The target, a polyketide cyclase / dehydrase and lipid transport protein from Actinomycetes: MTTTFENTVEIGRSRGEVFSYLAELGNLPAWNYAIKRTVRHSPGPVGVGTLYIQERSLPRPMTEELTVTAFEPDSLLRVSGGFGPYTGSSTYELTSAGDGGTLLRNTIELEPQGILSALAAIATRKVKSAVAENLLVLKKILES

The starting design, a 64-residue minibinder with two helices: QTLEELIKEVEEFWDNYFKQQREFIKEKGKNEESAKKFKEKSSKEMERKFKKIISRAGKEFYDD

Predicted complex (target, then binder):
């Protein structure tokens, strides 16, 4: 069963500034509460097919693989792979907002996996809220 | 014992998660190193609680 939810945040910085920070996935621990470390594990410039190995600390320690599955500079980033007790994708769409800012739309698509599936279905609403809080940290970092 | 009790435990886990996430954000606004230490400590506590929920769920849903 695939679950989809969306969060939006307006960031008072240009799309170029927002995208550059966001697309550097090594930055994830700074704004994503659940992530301990994200390290690139493929050669060449970042783009579709770029592989990352991610260490998650919450809800428990796990190692995950992430792949960039869409990459349009200043506009679109999709990362697919592990998401704790889920697999799925996180898509970031950037559009211009008033006063030179950015409207960031983050669409998350998740599917429960393995032995944790029974618990994950119960927690979906809470995951949406946790993602929303992460995006507020991202906004705060970018606007500081 | 029941599915309702398991749901309540999962909801309590998440309520604590958000409380600690907000505390992490407050610490991050003050000092990056103290925020990192807070996250490491709170992560271990949450891991223990999550493992207890998983063990109980195994008994409730995978009772063999």
């Amino acid at each position: 069963m695939t679950t989809t939810f969306e969060n939006t945040v307006e960031i008072g910085r240009s799309r170029g500034e927002v995208f550059s920070y966001l697309a550097e996935l090594g930055n994830l621990p700074a704004w994503n509460y659940a992530i301990k470390r994200t390290v690139r594990h493929s050669p060449g410039p970042v783009g579709v097919g770029t592989l990352y190995i991610q260490e998650r600390s919450l809800p428990r320690p796990m190692t995950e693989e992430l792949t960039v599955t869409a990459f349009e500079p200043d506009s679109l980033l999709r990362v697919s792979g592990g998401f704790g007790p889920y697999t799925g994708s996180s898509t970031y769409e950037l559009t211009s907002a008033g006063d030179g800012g950015t409207l960031l739309r983050n669409t998350i698509e998740l599917e429960p996996q393995g032995i944790l599936s029974a618990l994950a279905a119960i927690a979906t609403r809470k995951v949406k809220s946790a993602v929303a809080e992460n995006l507020l940290v991202l906004k705060k970092i970018l606007e500081s | 014992q029941t599915l309702e009790e398991l749901i309540k435990e999962v909801e309590e886990f998440w309520d604590n998660y958000f409380k600690q996430q907000r505390e992490f954000i407050k610490e991050k606004g003050k000092n990056e190193e103290s925020a990192k230490k807070f996250k490491e400590k709170s992560s271990k506590e949450m891991e223990r609680k999550f493992k207890k929920i998983i063990s109980r769920a195994g008994k409730e849903f995978y009772d063999d």

The site on the target takes in Pro29 to Ile35, a loop from Ser57 to Pro61, and helical residues from Leu119 to Ile141. All structures and binding effects here are computed, so however plausible, they remain predictions. Edits are always to the binder, and each mutant is built from and compared with the current lead, initially the starting design.

The first mutant is K28E+F50I. Lys28, on helix 1, hydrogen-bonds to the backbone of target Ala30, while Phe50, on helix 2, rests against target Pro59, Arg60 and Leu116. Predicted binding is sharply reduced, and the binder cannot be placed reliably. Glutamate cannot donate lysine's hydrogen bond and isoleucine lacks the flat ring, so either could be responsible.

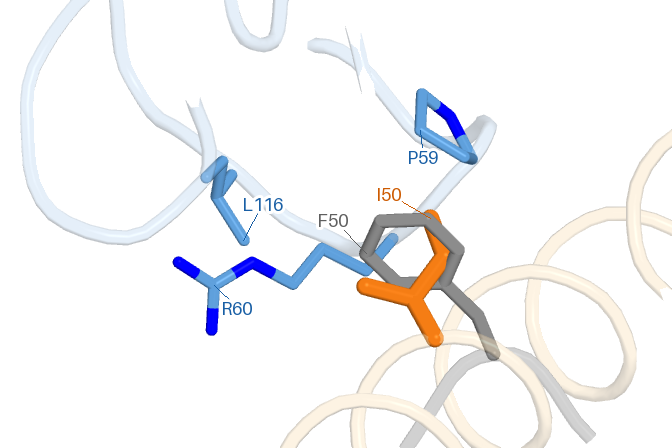
F50I laid onto the earlier design's pose beside target Pro59, Arg60 and Leu116, with the old side chain gray, the new one orange and target residues blue. Each close-up shows one of several predicted models, with close polar atoms joined by dashes; the text goes by what most predictions agree on, which may be fewer bonds.

F50Y adds a hydroxyl to that same ring. Predicted binding is essentially unchanged. Tyr50 keeps target Pro59 and Arg60 and trades Leu116 for Pro85, suggesting that either ring suits this loop.

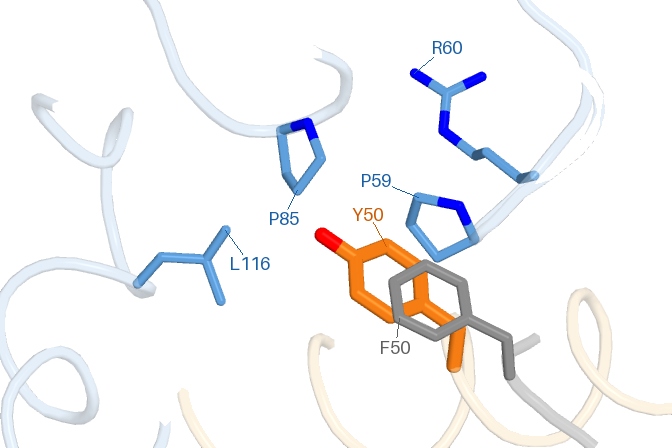
F50Y with target Pro59, Arg60, Pro85 and Leu116.

R22N replaces an arginine on helix 1 that forms a salt bridge with target Glu133. Predicted affinity falls. The pose is uncertain, but a short, neutral asparagine would be unable to preserve the charge pair.

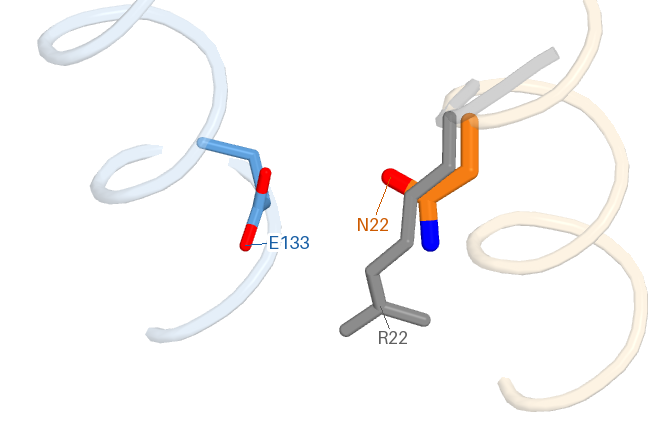
R22N with target Glu133.

In V10F+Y17Q, the original valine touches target Ile122, and the tyrosine lies against target Tyr33 and Leu58. This mutant underperforms in silico, with no dependable pose. Crowding at position 10 and loss of the ring at 17 are both possible causes.

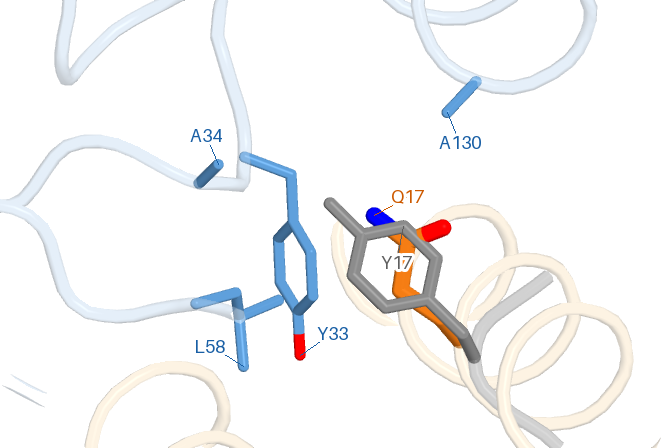
Y17Q with target Tyr33, Ala34, Leu58 and Ala130.

V10W+F50D revisits the valine beside target Ile122 and the phenylalanine on the Pro59 loop. The result is a predicted loss, again without a trustworthy pose. Tryptophan may be too bulky, or aspartate ill suited to a largely nonpolar contact.

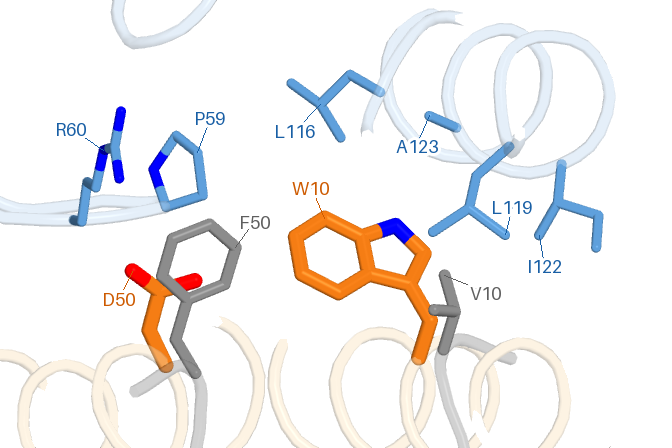
F50D and V10W with target Pro59, Arg60, Leu116, Leu119, Ile122 and Ala123.

Q20D+S43T edits both helices: Gln20 only grazes target Tyr33, and Ser43 brushes target Ser57 and Leu58. Predicted affinity rises substantially, making this the current lead. Asp20 stays peripheral, while Thr43 settles against Tyr33 and Leu58. The binder's Lys39 trades its hydrogen bond to the Tyr33 backbone for bonds to those of target Pro29 and Asn32, though its Phe13 loses target Pro59 and its Met46 loses Tyr33. Threonine's extra methyl plausibly fills a gap, but neither edit is tested alone.

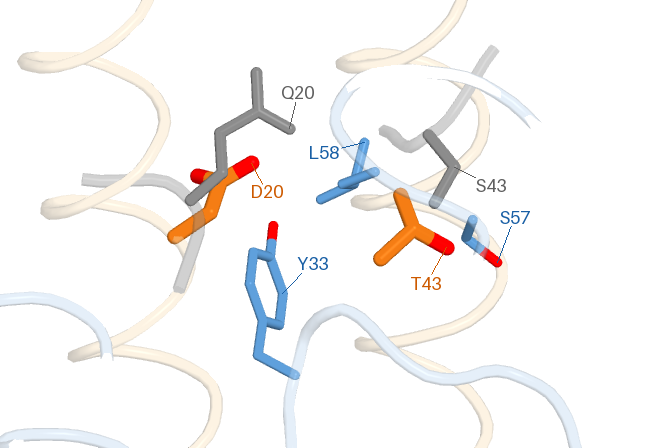
S43T and Q20D with target Tyr33, Ser57 and Leu58.

E11L changes a glutamate on helix 1 that has no consistent partner on the target. Predicted binding stays about level. Leu11 only skims target Ile122 and Lys126, probably burying too little surface to matter.

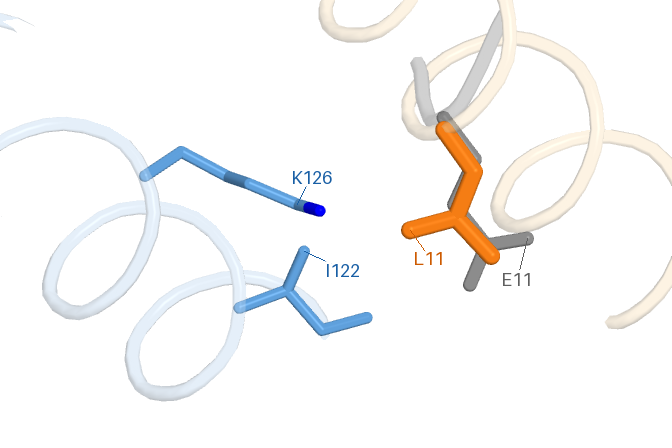
E11L with target Ile122 and Lys126.

Next is W14E+F61M. Trp14 covers target Ala123, Lys126 and Val127, and Phe61, at the end of helix 2, meets target Ile115 and Leu116. The predicted loss is large, and the binder's placement becomes unclear. Two aromatic rings go at once and a charge arrives beside nonpolar surface, so the cause is hard to assign.

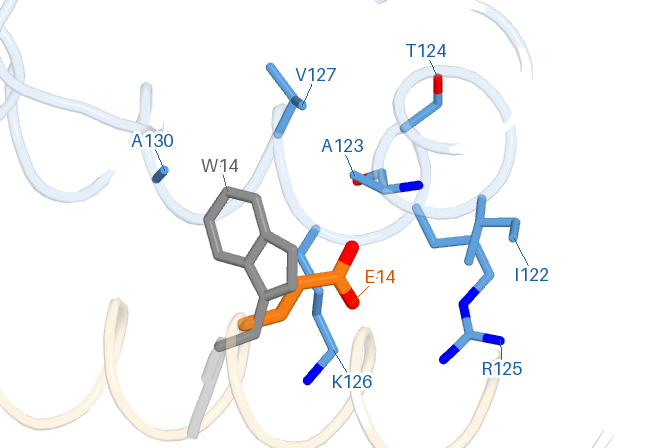
W14E with target residues including Ala123, Lys126 and Val127.

M46L alters a methionine on helix 2 that now touches only target Leu58. It outperforms the current lead in silico and takes its place. Leu46 reaches both Tyr33 and Leu58, and the binder's Phe13 regains target Pro59. The branched, less flexible side chain seems to fit this hydrophobic patch more snugly.

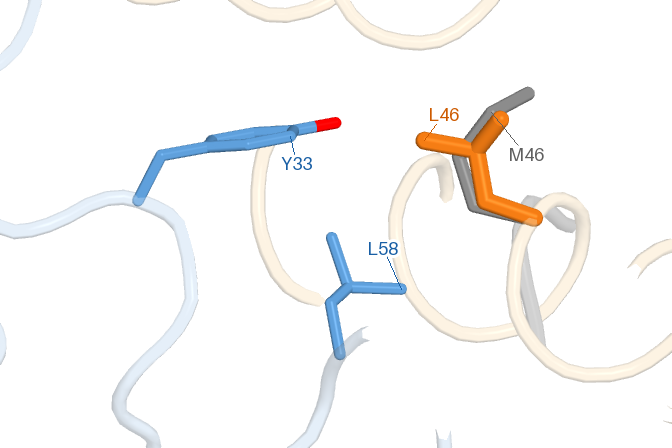
M46L with target Tyr33 and Leu58.

I7M+F13M puts methionines in place of Ile7, which contacts target Ile122, and Phe13, which contacts target Pro59. Predicted affinity falls steeply. Neither methionine holds a lasting contact, and the binder's Gln21 loses its hydrogen bond to the backbone of target Ala130. Flexible side chains may anchor helix 1 less well, though the two edits cannot be separated.

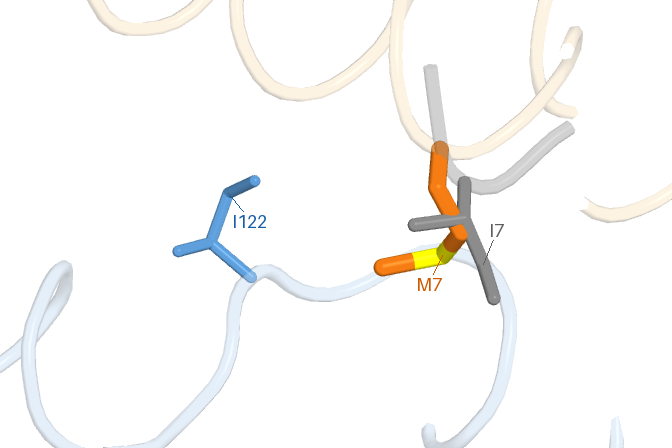
I7M with target Ile122.

F24W enlarges a ring on helix 1 that sits against target Tyr33 and Val137. Predicted binding is improved, and the mutant becomes the current lead. Trp24 keeps both partners and extends across target Ala30, Trp31 and Asn32. The broader indole likely helps by covering surface that phenylalanine could not reach.

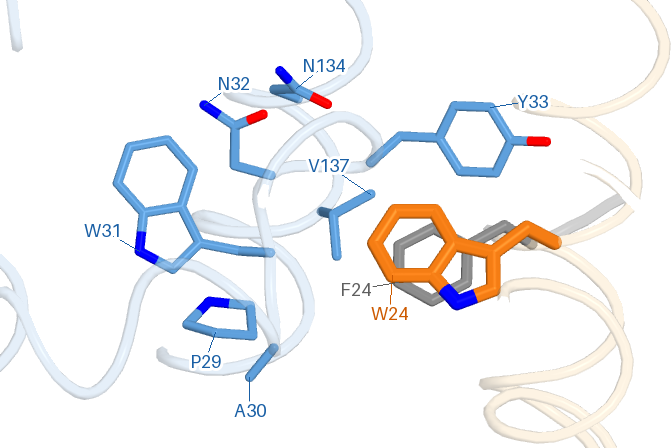
F24W with target Pro29 to Tyr33, Asn134 and Val137.

W14A+E47A trims Trp14, now on target Lys126 and Val127, and Glu47, on target Pro61. There is little change in predicted affinity. Ala14 still meets Lys126, and Ala47 only grazes the loop. Elsewhere the binder's Leu6 and Ile7 pick up target Leu119 and Ile122, and its Asp15 pairs with Lys126, perhaps compensating. Losing the tryptophan ring is thus tolerable here, which hints that W14E+F61M suffered from the new charge or the edit at 61.

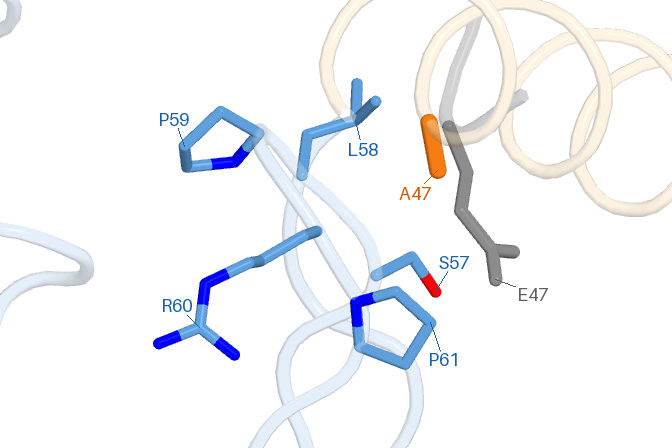
E47A with target Ser57 to Pro61.

Q21M swaps a glutamine that touches target Tyr33 and Glu133 and hydrogen-bonds to Asn134 and the Ala130 backbone. Predicted binding is about the same. Met21 gives up the hydrogen bonds but lies against Tyr33, Glu133 and Asn134, so nonpolar contact may make up the difference.

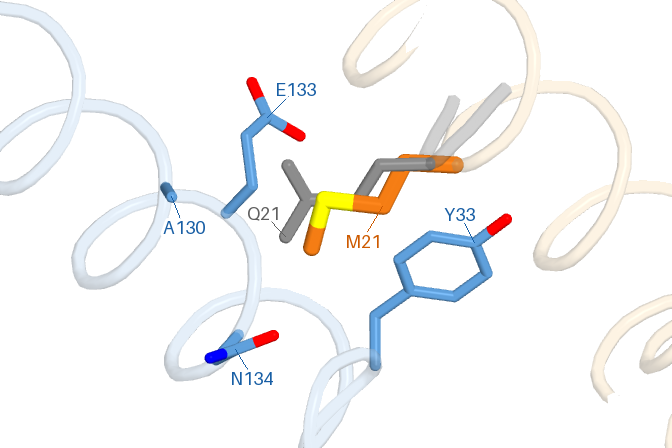
Q21M with target Tyr33, Ala130, Glu133 and Asn134.

In K28Y+L46F, the lysine bonds to the backbone of target Ala30 and touches Val137, while the leucine spans target Tyr33 and Leu58. The mutant underperforms badly in silico. Tyr28 keeps the lysine's contacts and adds target Lys140 and Ile141, but Phe46 loses Tyr33. A poorly fitting ring at 46 is one explanation, although removing the charge at 28 could also matter.

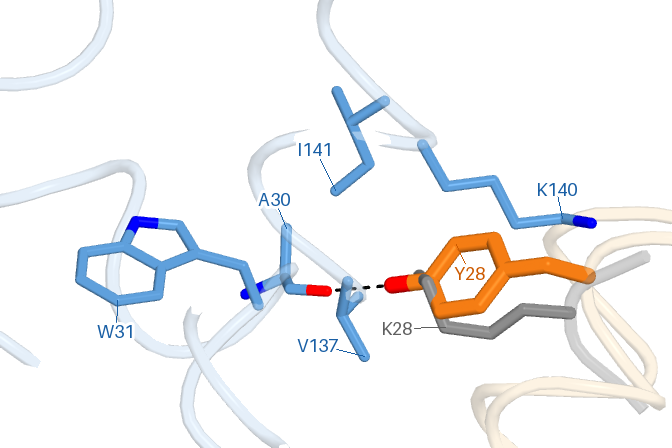
K28Y with target Ala30, Trp31, Val137, Lys140 and Ile141.

K51M replaces a lysine on helix 2 with no regular target contact. Predicted affinity holds roughly steady. Met51 reaches target Arg60, but this contact at the rim apparently adds little.

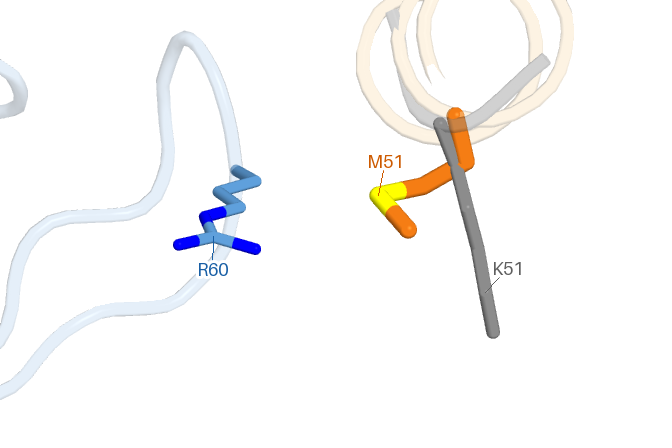
K51M with target Arg60.

E11D+Y17L shortens Glu11, which in the current lead forms a salt bridge with target Lys126, and replaces Tyr17, which meets target Tyr33, Leu58 and Ala130. Predicted binding is greatly reduced. Asp11 hardly reaches Lys126, Leu17 keeps only Leu58, and the binder's Leu46 loses Tyr33. Since position 11 tolerated leucine earlier, the missing ring is the likelier cause, though that test came before the salt bridge appeared.

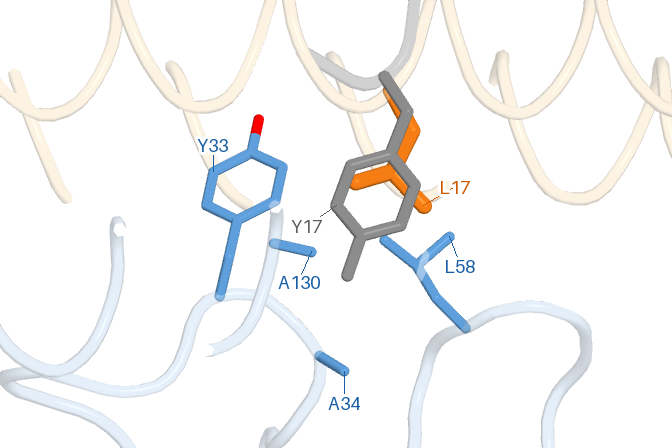
Y17L with target Tyr33, Ala34, Leu58 and Ala130.

L46Q puts a polar amide in place of the leucine on target Tyr33 and Leu58. This brings a predicted loss. Gln46 retains only Leu58, as methionine and phenylalanine did, suggesting that leucine's shape and nonpolar character together let it span both residues.

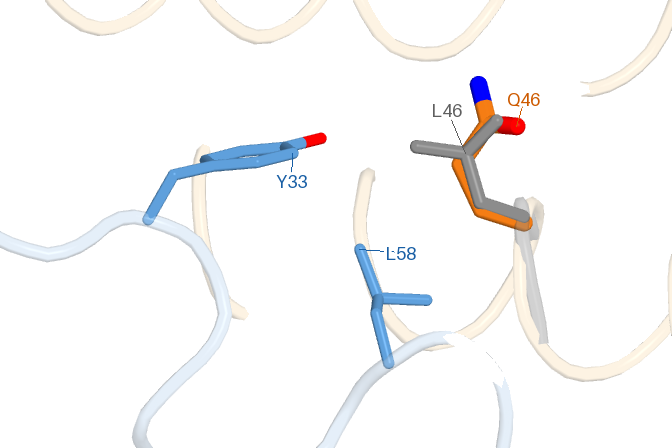
L46Q with target Tyr33 and Leu58.

The best design overall carries Q20D+F24W+S43T+M46L, and its predicted binding is far better than the starting design's, with a confidently modelled interface.

Its sequence: QTLEELIKEVEEFWDNYFKDQREWIKEKGKNEESAKKFKEKSTKELERKFKKIISRAGKEFYDD

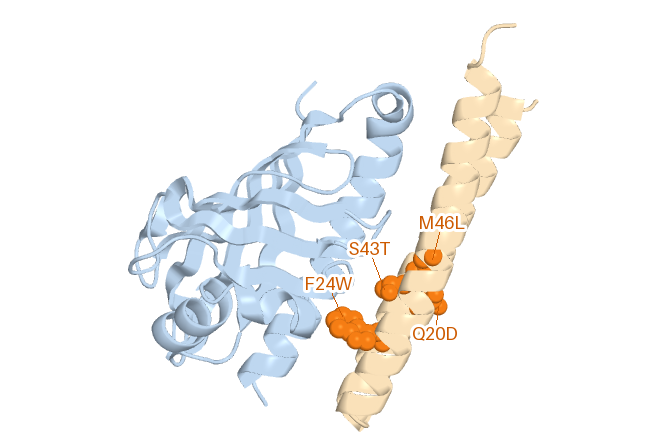
The final complex, with the target pale blue, the binder pale orange and side chains that differ from the start as orange spheres.

The predictions favor a binder that surrounds target Tyr33 and the neighboring Leu58. That means leucine at binder position 46, tryptophan at 24 and, on evidence from paired edits, threonine at 43 and tyrosine at 17. Around this core, the binder's Lys28 and Lys39 donate hydrogen bonds to the target backbone, and Ser42 bonds to Tyr33. Rings at 13 and 50 meet target Pro59, with tyrosine acceptable at 50, and Phe18 lies along the helix bearing target Lys126. Position 21 takes glutamine or methionine, and arginine is preferred to asparagine at 22.

The predictions argue against a polar residue at 46. More tentatively, because the edits came in pairs, they disfavor large rings at 10 or 46, acids at 14, 28 or 50, and giving up the rings at 13 or 17. Extra hydrophobic side chains at the rim, as at 11 and 51, bring no predicted gain.